# Designing a nanobody against a DUF4262 domain-containing protein

Target, a DUF4262 domain-containing protein from Alphaproteobacteria: MTADEYKAALQSILSAHAPGTLERLNAIKHSLPQKARQVKVGVHPGQSEEGFFDIAVHLEGPDLYVLNKTIASHRFLFEVKCVDGQMQPDVPMFDPDEVAFSVNDVIVDTCIEWVESLWQQLGGVGLPAVIFGDEGYGTTDSKPLLP

Starting nanobody, numbered sequentially rather than by an antibody scheme: EVQLVESGGGLVQAGDSLRLSCTASGRTFSISATAWFRQAPGKEREFVSVISLSSGRTDYADSVRGRFSISADSAKNTVYLQMNSLKPEDTAVYYCAVTLGRRTYISDFSFRDLHWGQGTQVTVSS

Here is the predicted structure of the unmutated complex.
Amino acid sequence: MTADEYKAALQSILSAHAPGTLERLNAIKHSLPQKARQVKVGVHPGQSEEGFFDIAVHLEGPDLYVLNKTIASHRFLFEVKCVDGQMQPDVPMFDPDEVAFSVNDVIVDTCIEWVESLWQQLGGVGLPAVIFGDEGYGTTDSKPLLP
Amino acid sequence: EVQLVESGGGLVQAGDSLRLSCTASGRTFSISATAWFRQAPGKEREFVSVISLSSGRTDYADSVRGRFSISADSAKNTVYLQMNSLKPEDTAVYYCAVTLGRRTYISDFSFRDLHWGQGTQVTVSS
């Protein structure tokens, strides 16, 4: 599988999850605590180049523990889990010793584009917002999202 | 399989300083963040401060920001809470708690199962 084929496969899977993710984003938008000052969306690949990742919402502001408790039920916009030996959602998985490209770079870049498109559909959340990938991955450290 | 021992509590006067220690033992390699919580009589346990051991980033509850400081000594598997300008309302049992895992953002601390110490009493008299 090439990097371009992998990106296309991820885009297809993410597109299928977009309606559910928009529902979660709307729930967060309408339940933001008054003390929230910024929304950060993080793309978090796994430790190795296997294909694991999640996309999570992080609230910034005073008292981060209390602040982030308020979004506990909606914080994961996308999450790859192993359930009964199966990946759910069924994303492509790789042997890190044999893959010829950076899987985590493709994950971060692809997920940033996807979340940007969802933010446009959402119309923002009424606060400063950014999207980032974990340090060292992708072509972008962080990008502003529509407020 | 991770054990936490708090120490450094005691009785002090308002305006005094006190330093708490949380020493971890056992499988400490997997500890990713350490936090302090406190519980006053008749109240729920509340967040005080957290440090990410992977990034060094810290955060504080608003009620203690500017007065308390959290730090870590990884060589000793110890996290400290320096408490300055103590007030009677700081009176509580102080607990340390840890998360296990590979990568932890401070915001993740709100959602993870925590491993708790036994607590140390801090009493601030007027």
């Amino acid at each position: 599988m090439t990097a371009d084929e992998y990106k296309a496969a991820l885009q297809s899977i993410l597109s299928a999850h977009a309606p559910g993710t928009l529902e979660r984003l709307n729930a967060i938008k309408h339940s933001l605590p008054q003390k929230a000052r910024q929304v950060k969306v993080g793309v978090h690949p796994g430790q190795s180049e296997e294909g694991f990742f999640d996309i999570a919402v992080h609230l910034e502001g005073p008292d981060l523990y209390v602040l982030n408790k308020t979004i506990a039920s909606h914080r994961f916009l996308f999450e790859v889990k192993c359930v009964d030996g199966q990946m759910q959602p069924d994303v492509p998985m790789f042997d890190p010793d044999e893959v010829a490209f950076s899987v985590n770079d493709v994950i971060v870049d692809t997920c940033i584009e996807w979340v940007e498109s969802l933010w446009q559909q959402l119309g923002g959340v009424g606060l400063p917002a950014v999207i980032f990938g974990d340090e060292g991955y992708g072509t972008t450290d962080s990008k502003p999202l529509l407020p | 399989e991770v054990q936490l021992v708090e120490s450094g509590g005691g009785l002090v006067q308002a305006g005094d300083s006190l330093r708490l220690s949380c020493t971890a033992s056992g499988r400490t390699f997997s500890i990713s963040a350490t936090a302090w919580f406190r519980q006053a009589p008749g109240k729920e346990r509340e967040f005080v401060s957290v440090i990410s051991l992977s990034s060094g980033r810290t955060d504080y509850a608003d009620s203690v920001r500017g007065r308390f400081s959290i730090s870590a000594d990884s060589a000793k598997n110890t996290v400290y809470l320096q408490m300055n300008s103590l007030k009677p309302e700081d009176t509580a049992v102080y607990y340390c708690a840890v998360t296990l895992g590979r990568r932890t953002y401070i915001s993740d601390f709100s959602f993870r199962d925590l491993h708790w110490g036994q607590g140390t009493q801090v009493t601030v008299s007027s």

All structures and binding outcomes here are computed predictions, not measurements.

## CDR3 against the target's helical region

Design 1. Would S to L at position 107 with F to E at position 111, both in CDR3, be predicted to mature affinity?

Result: No, the pair is predicted to erode it. In the starting nanobody, S107 hydrogen-bonds to target H58 and rests against target N68, while F111 lies across target N68, A72 and R75. Leucine lacks serine's hydroxyl, and glutamate replaces a broad ring with a charge. Either could be costly, and the variant has no reliable pose to show which. The starting nanobody remains the current lead.

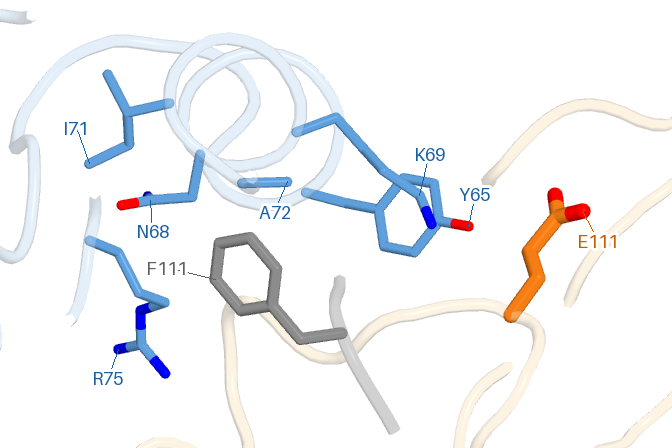
F to E at position 111, overlaid on the earlier pose near target N68, A72 and R75, with the old side chain gray, the new one orange and target residues blue. Here and below, any dashes link polar atoms that lie close in one sampled model; some don't hold up in repeat predictions, and the text doesn't count them.

Design 2. Is binding predicted to be impaired by S to Y at position 110 in CDR3?

Result: Yes, impaired. The binder's S110 sits against target Y65, N68 and K69, hydrogen-bonding to the backbone of Y65 and, through its own backbone, to K69. With tyrosine, the model cannot place the nanobody with confidence. A large ring probably lacks room so close to the helix, and the mutation is dropped.

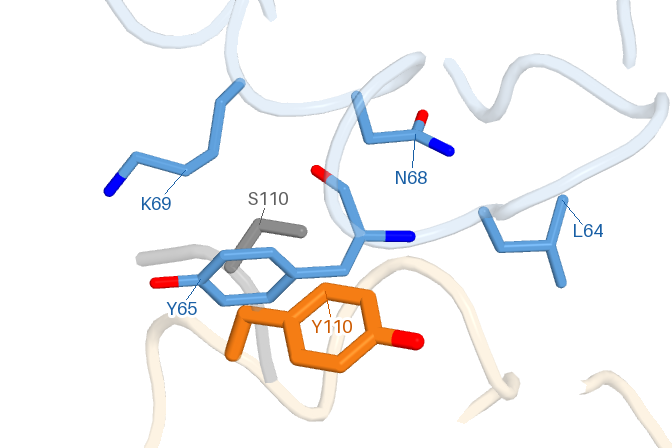
S to Y at position 110, beside target L64, Y65, N68 and K69.

Design 3. How would you characterise the modelled impact on the bound state of R to A at position 102 with F to V at position 111?

Result: The bound state is predicted to be destabilised. Both CDR3 mutations shorten a side chain that touches the target: R102 leans on target Q47, and F111 covers target N68, A72 and R75. Lost packing is a plausible cause, but the pose is uncertain and the two effects cannot be separated. Neither mutation is kept.

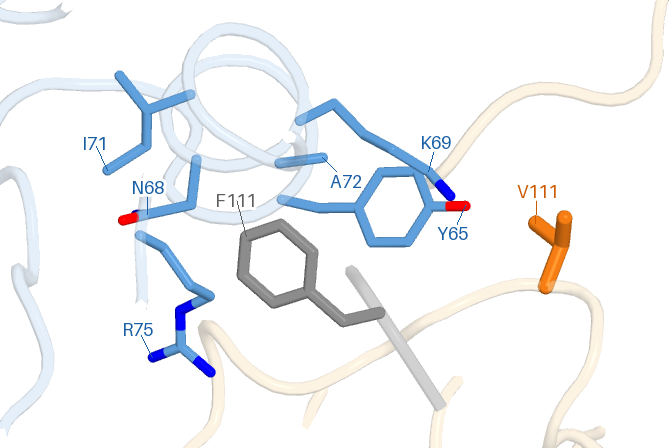
F to V at position 111, superimposed on the earlier pose beside target N68, A72 and R75.

Design 4. Is predicted binding gained or reduced with F to M at position 111 alone?

Result: Reduced. Methionine is hydrophobic and fairly large, yet no dependable pose emerges with it. This isolates position 111 and suggests that greasiness is not enough: the binder's flat, rigid ring may suit the surface of target N68, A72 and R75 better than a flexible chain. F111 stays.

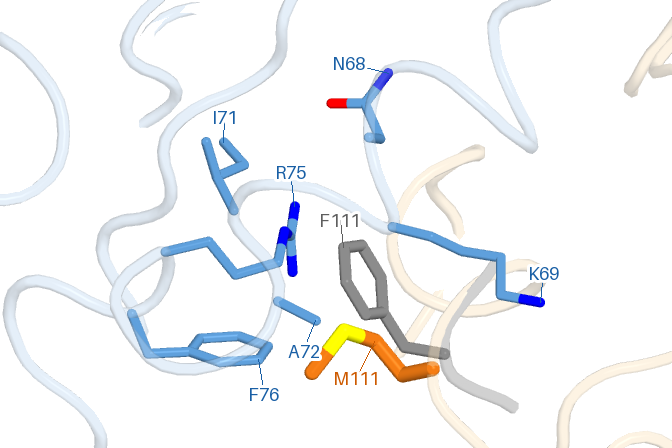
F to M at position 111, near target N68, K69, A72 and R75.

## CDR2, CDR3 and the target's strands

Design 5. Would S to N at position 52 in CDR2 with L to K at position 114 in CDR3 count as affinity-maturing in the model?

Result: Yes, predicted affinity improves. Binder position 52 has no lasting target contact before or after, and K114 only grazes target Y65, where leucine made no steady contact. Meanwhile, binder R103 stops packing against target D134, and binder S110 loses its backbone hydrogen bond to target K69. These contacts do not explain the gain, and neither mutation can be credited alone. Both enter the current lead.

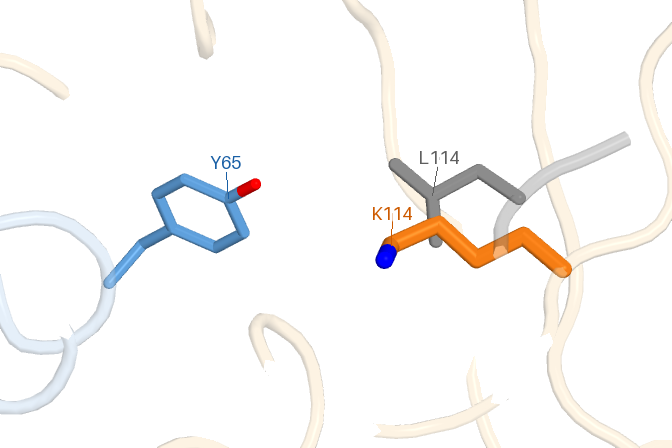
L to K at position 114, with target Y65.

Design 6. Does the model expect R to S at position 57 in CDR2 to impair binding?

Result: Yes, it does. The binder's R57 forms a salt bridge with target E60, at the end of a strand. Serine has neither the charge nor the reach to replace it, and the pose becomes uncertain. The ion pair probably helps anchor CDR2, and R57 is retained.

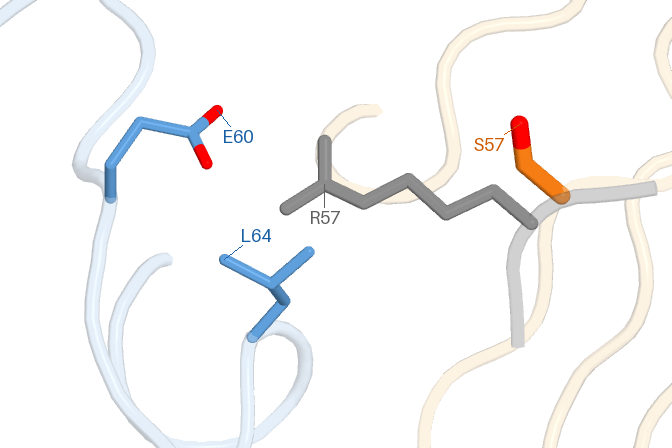
R to S at position 57, near target E60 and L64.

Design 7. What is the predicted impact on the bound state of Y to L at position 105 with K to Y at position 114, both in CDR3?

Result: It is destabilised in the model. Binder Y105 packs against target H44, H58 and F132, all on strands, and hydrogen-bonds to target D134. Leucine offers neither an aromatic ring nor a hydroxyl. As binder K114 merely brushes target Y65, position 105 is the likelier cause, though the paired mutations and an unreliable pose leave that open. The current lead is unchanged.

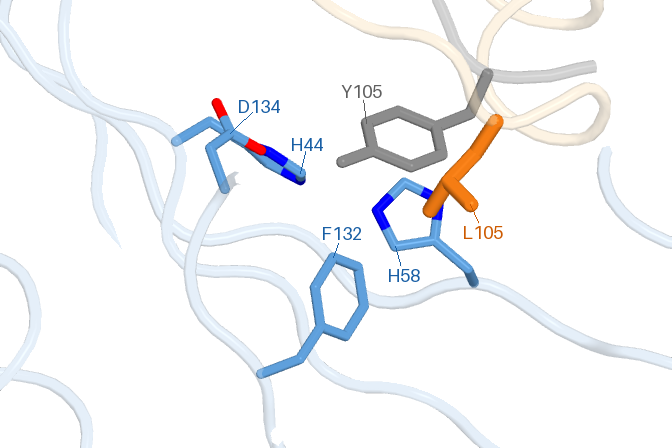
Y to L at position 105, among target H44, H58, F132 and D134.

Design 8. Is modelled binding gained or reduced with Y to N at position 105 and S to N at position 110?

Result: Greatly reduced. Asparagine can hydrogen-bond, but is probably too short and polar to replace binder Y105 among the target's rings. At binder position 110, it adds an amide where serine fits against target Y65 and K69. No trustworthy pose is found, so either or both may contribute. Both are discarded.

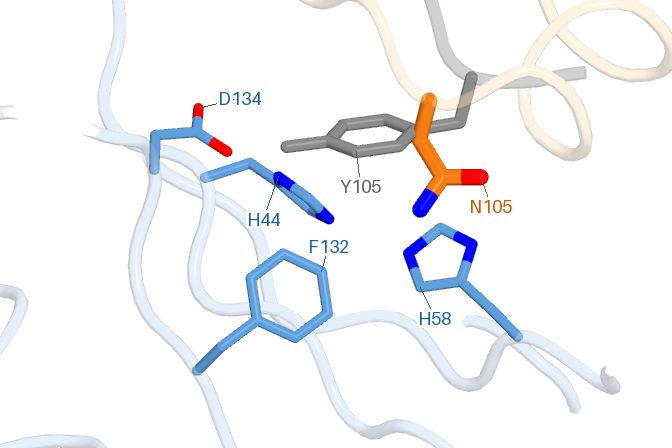
Y to N at position 105, with target H44, H58, F132 and D134.

## The middle of CDR3 and the tip of CDR2

Design 9. Would S to P at position 110 be expected to mature affinity?

Result: Yes, predicted affinity rises by a large margin. Proline packs against target Y65 and K69, just as serine does in the current lead, and binder S107 loses its packing against target N68. With no new partner to explain the gain, one inference is that proline's ring holds CDR3 in a favourable shape while presenting a compact nonpolar surface to the helix. Tyrosine in design 2 offered much more bulk and no such restraint. P110 joins the current lead.

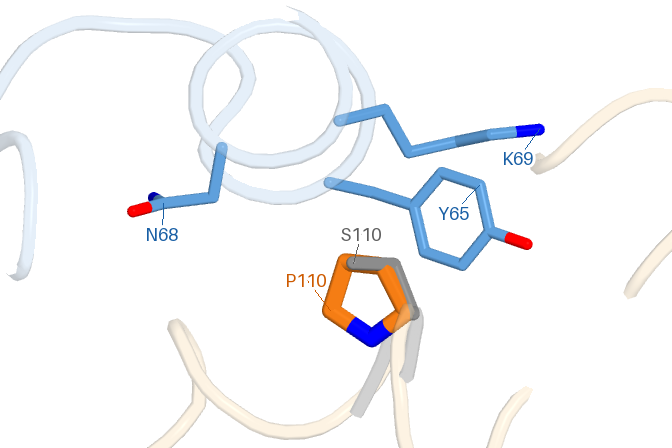
S to P at position 110, against target Y65, N68 and K69.

Design 10. Is predicted binding impaired by S to T at position 55 in CDR2?

Result: No, it is preserved at about the same level. Neither residue makes a persistent target contact, so the extra methyl group probably has little to act on. The current lead keeps S55.

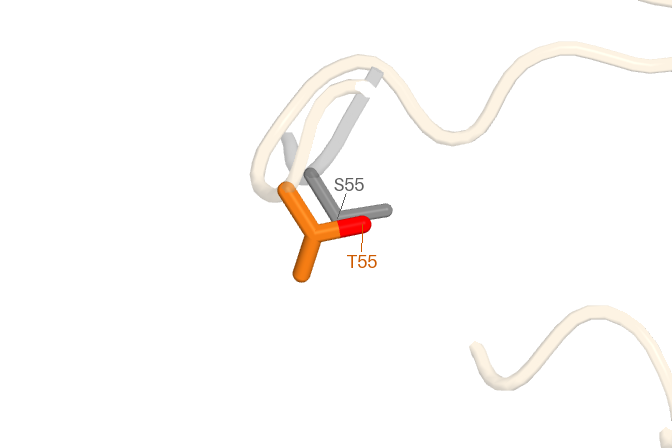
S to T at position 55, with no target residue close enough to be drawn.

Design 11. How does the modelled bound state respond to R to K at position 102 with P to A at position 110?

Result: It is predicted to be strongly destabilised. Binder K102 still touches target Q47, and binder A110 still touches target Y65 and K69, so the contact partners do not explain the drop. Losing proline's rigidity would fit design 9, but losing arginine's broad guanidinium group could also matter. R102 and P110 both stay.

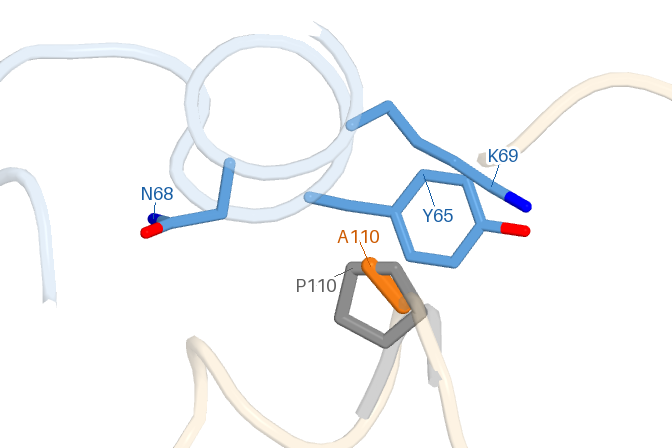
P to A at position 110, beside target Y65, N68 and K69.

Design 12. Is binding predicted to be gained or reduced with D to S at position 108 in CDR3?

Result: Reduced, and sharply. Binder D108 forms a salt bridge with target R75, which binder F111 also touches. Neutral serine cannot pair with that charge, and the model no longer settles on a convincing pose. This single mutation suggests that the acid is an important anchor, and D108 is kept.

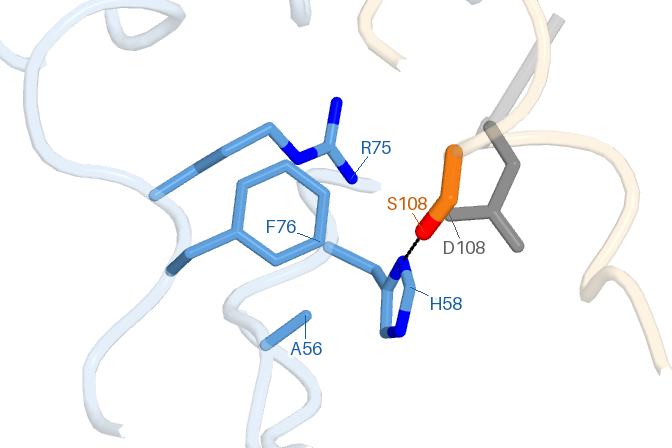
D to S at position 108, near target A56, H58, R75 and F76.

Design 13. Would S to P at position 107 with P to G at position 110 be considered affinity-maturing in the model?

Result: No, predicted affinity erodes severely. Binder S107 packs against and hydrogen-bonds to target H58; proline removes its hydroxyl and constrains the backbone there. Glycine at 110 removes the ring facing target Y65 and K69 and loosens the loop. The pose is too uncertain to say which matters more, and neither mutation is carried forward.

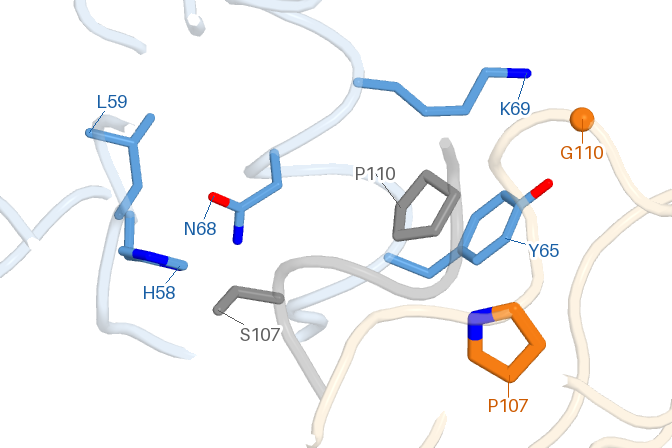
S to P at position 107 and P to G at position 110, laid onto the earlier pose near target H58, Y65, N68 and K69.

## Around the rim of the interface

Design 14. Is binding expected to be impaired by R to W at position 57 with R to P at position 102?

Result: Yes, heavily impaired in the model. Binder W57 packs against target L64 but gives up the salt bridge to target E60. Binder P102 still touches target Q47, while binder Y105 loses its packing against target H58. The missing salt bridge echoes design 6, though proline may also distort CDR3. Both arginines stay.

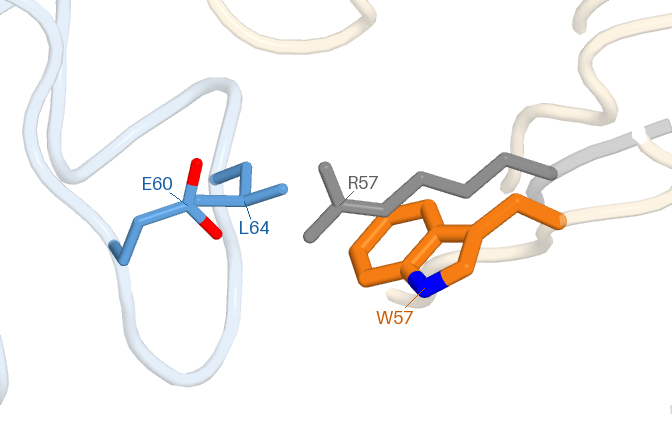
R to W at position 57, with target E60 and L64.

Design 15. How would you describe the computed effect on the bound state of R to N at position 103 in CDR3?

Result: The bound state is predicted to be destabilised. In the current lead, binder R103 packs against target H44 and forms a salt bridge with target D54, although it also lies near the positive target R75. The shorter, neutral asparagine holds no steady contact. Arginine's favourable interactions apparently outweigh the repulsion, so it remains.

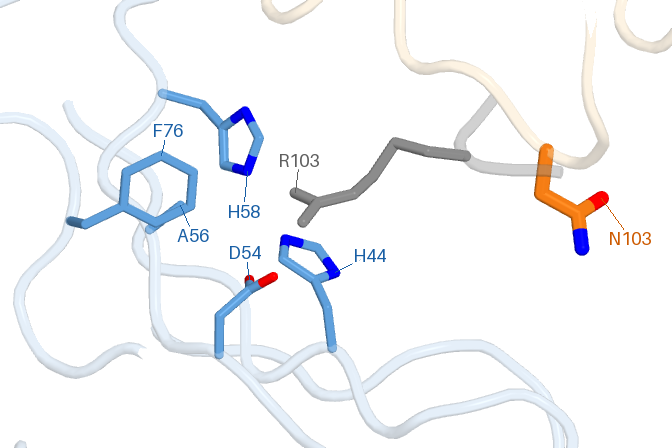
R to N at position 103, near target H44, D54, A56 and H58.

Design 16. Is predicted binding gained or reduced with A to L at position 33 in CDR1 and S to R at position 54 in CDR2?

Result: Gained. Neither binder position touches the target consistently, before or after, so direct contacts offer no explanation. Leucine might support the loops, or arginine might complement the target's overall negative charge, but these are guesses, and neither mutation is tested alone. Both enter the current lead.

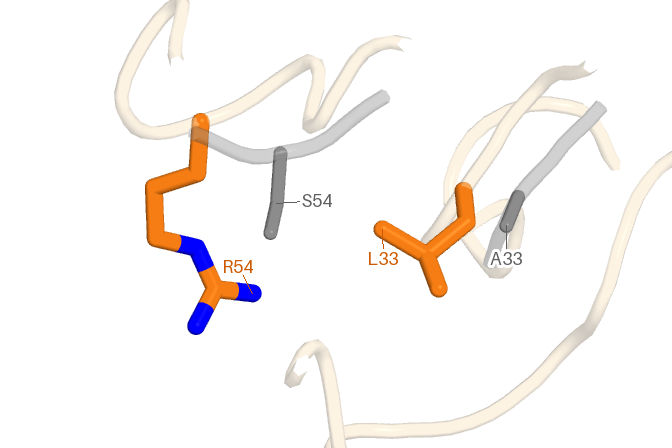
A to L at position 33 and S to R at position 54, with no target residue near enough to show.

## What this target wants from a binder

Design 16 is the best overall, with a confidently modelled interface and far better predicted binding than the start. It carries A to L at position 33, S to N at 52, S to R at 54, S to P at 110 and L to K at 114.

Its sequence: EVQLVESGGGLVQAGDSLRLSCTASGRTFSISLTAWFRQAPGKEREFVSVINLRSGRTDYADSVRGRFSISADSAKNTVYLQMNSLKPEDTAVYYCAVTLGRRTYISDFPFRDKHWGQGTQVTVSS

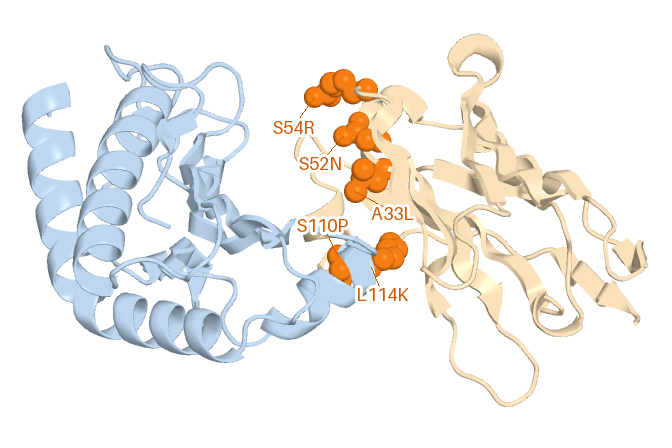
The whole final complex, with the target pale blue, the binder pale orange and the side chains that differ from the start as orange spheres.

The predictions favour proline at binder position 110, against target Y65 and K69, and phenylalanine at 111, across target N68, K69, A72 and R75. They also favour charge pairing: binder R57 with target E60, binder R103 with target D54, and binder D108 with target R75. Neutral replacement of any of these lowers predicted binding, most steeply at 108.

Binder Y105 among the target's rings, S107 at target H58 and R102 at target Q47 also appear worth keeping, though each is changed only alongside another mutation. Binder F37, F47 and F109 pack against target Y65, binder D59 and I106 meet target L64, and binder D62 pairs with target K35; their importance is untested.

The predictions argue against breaking the tested salt bridges, replacing the rings at 105 and 111, or putting a bulky or flexible residue at 110. They favour keeping this contact network, with a compact proline at 110, while exploring positions at or beyond its edge.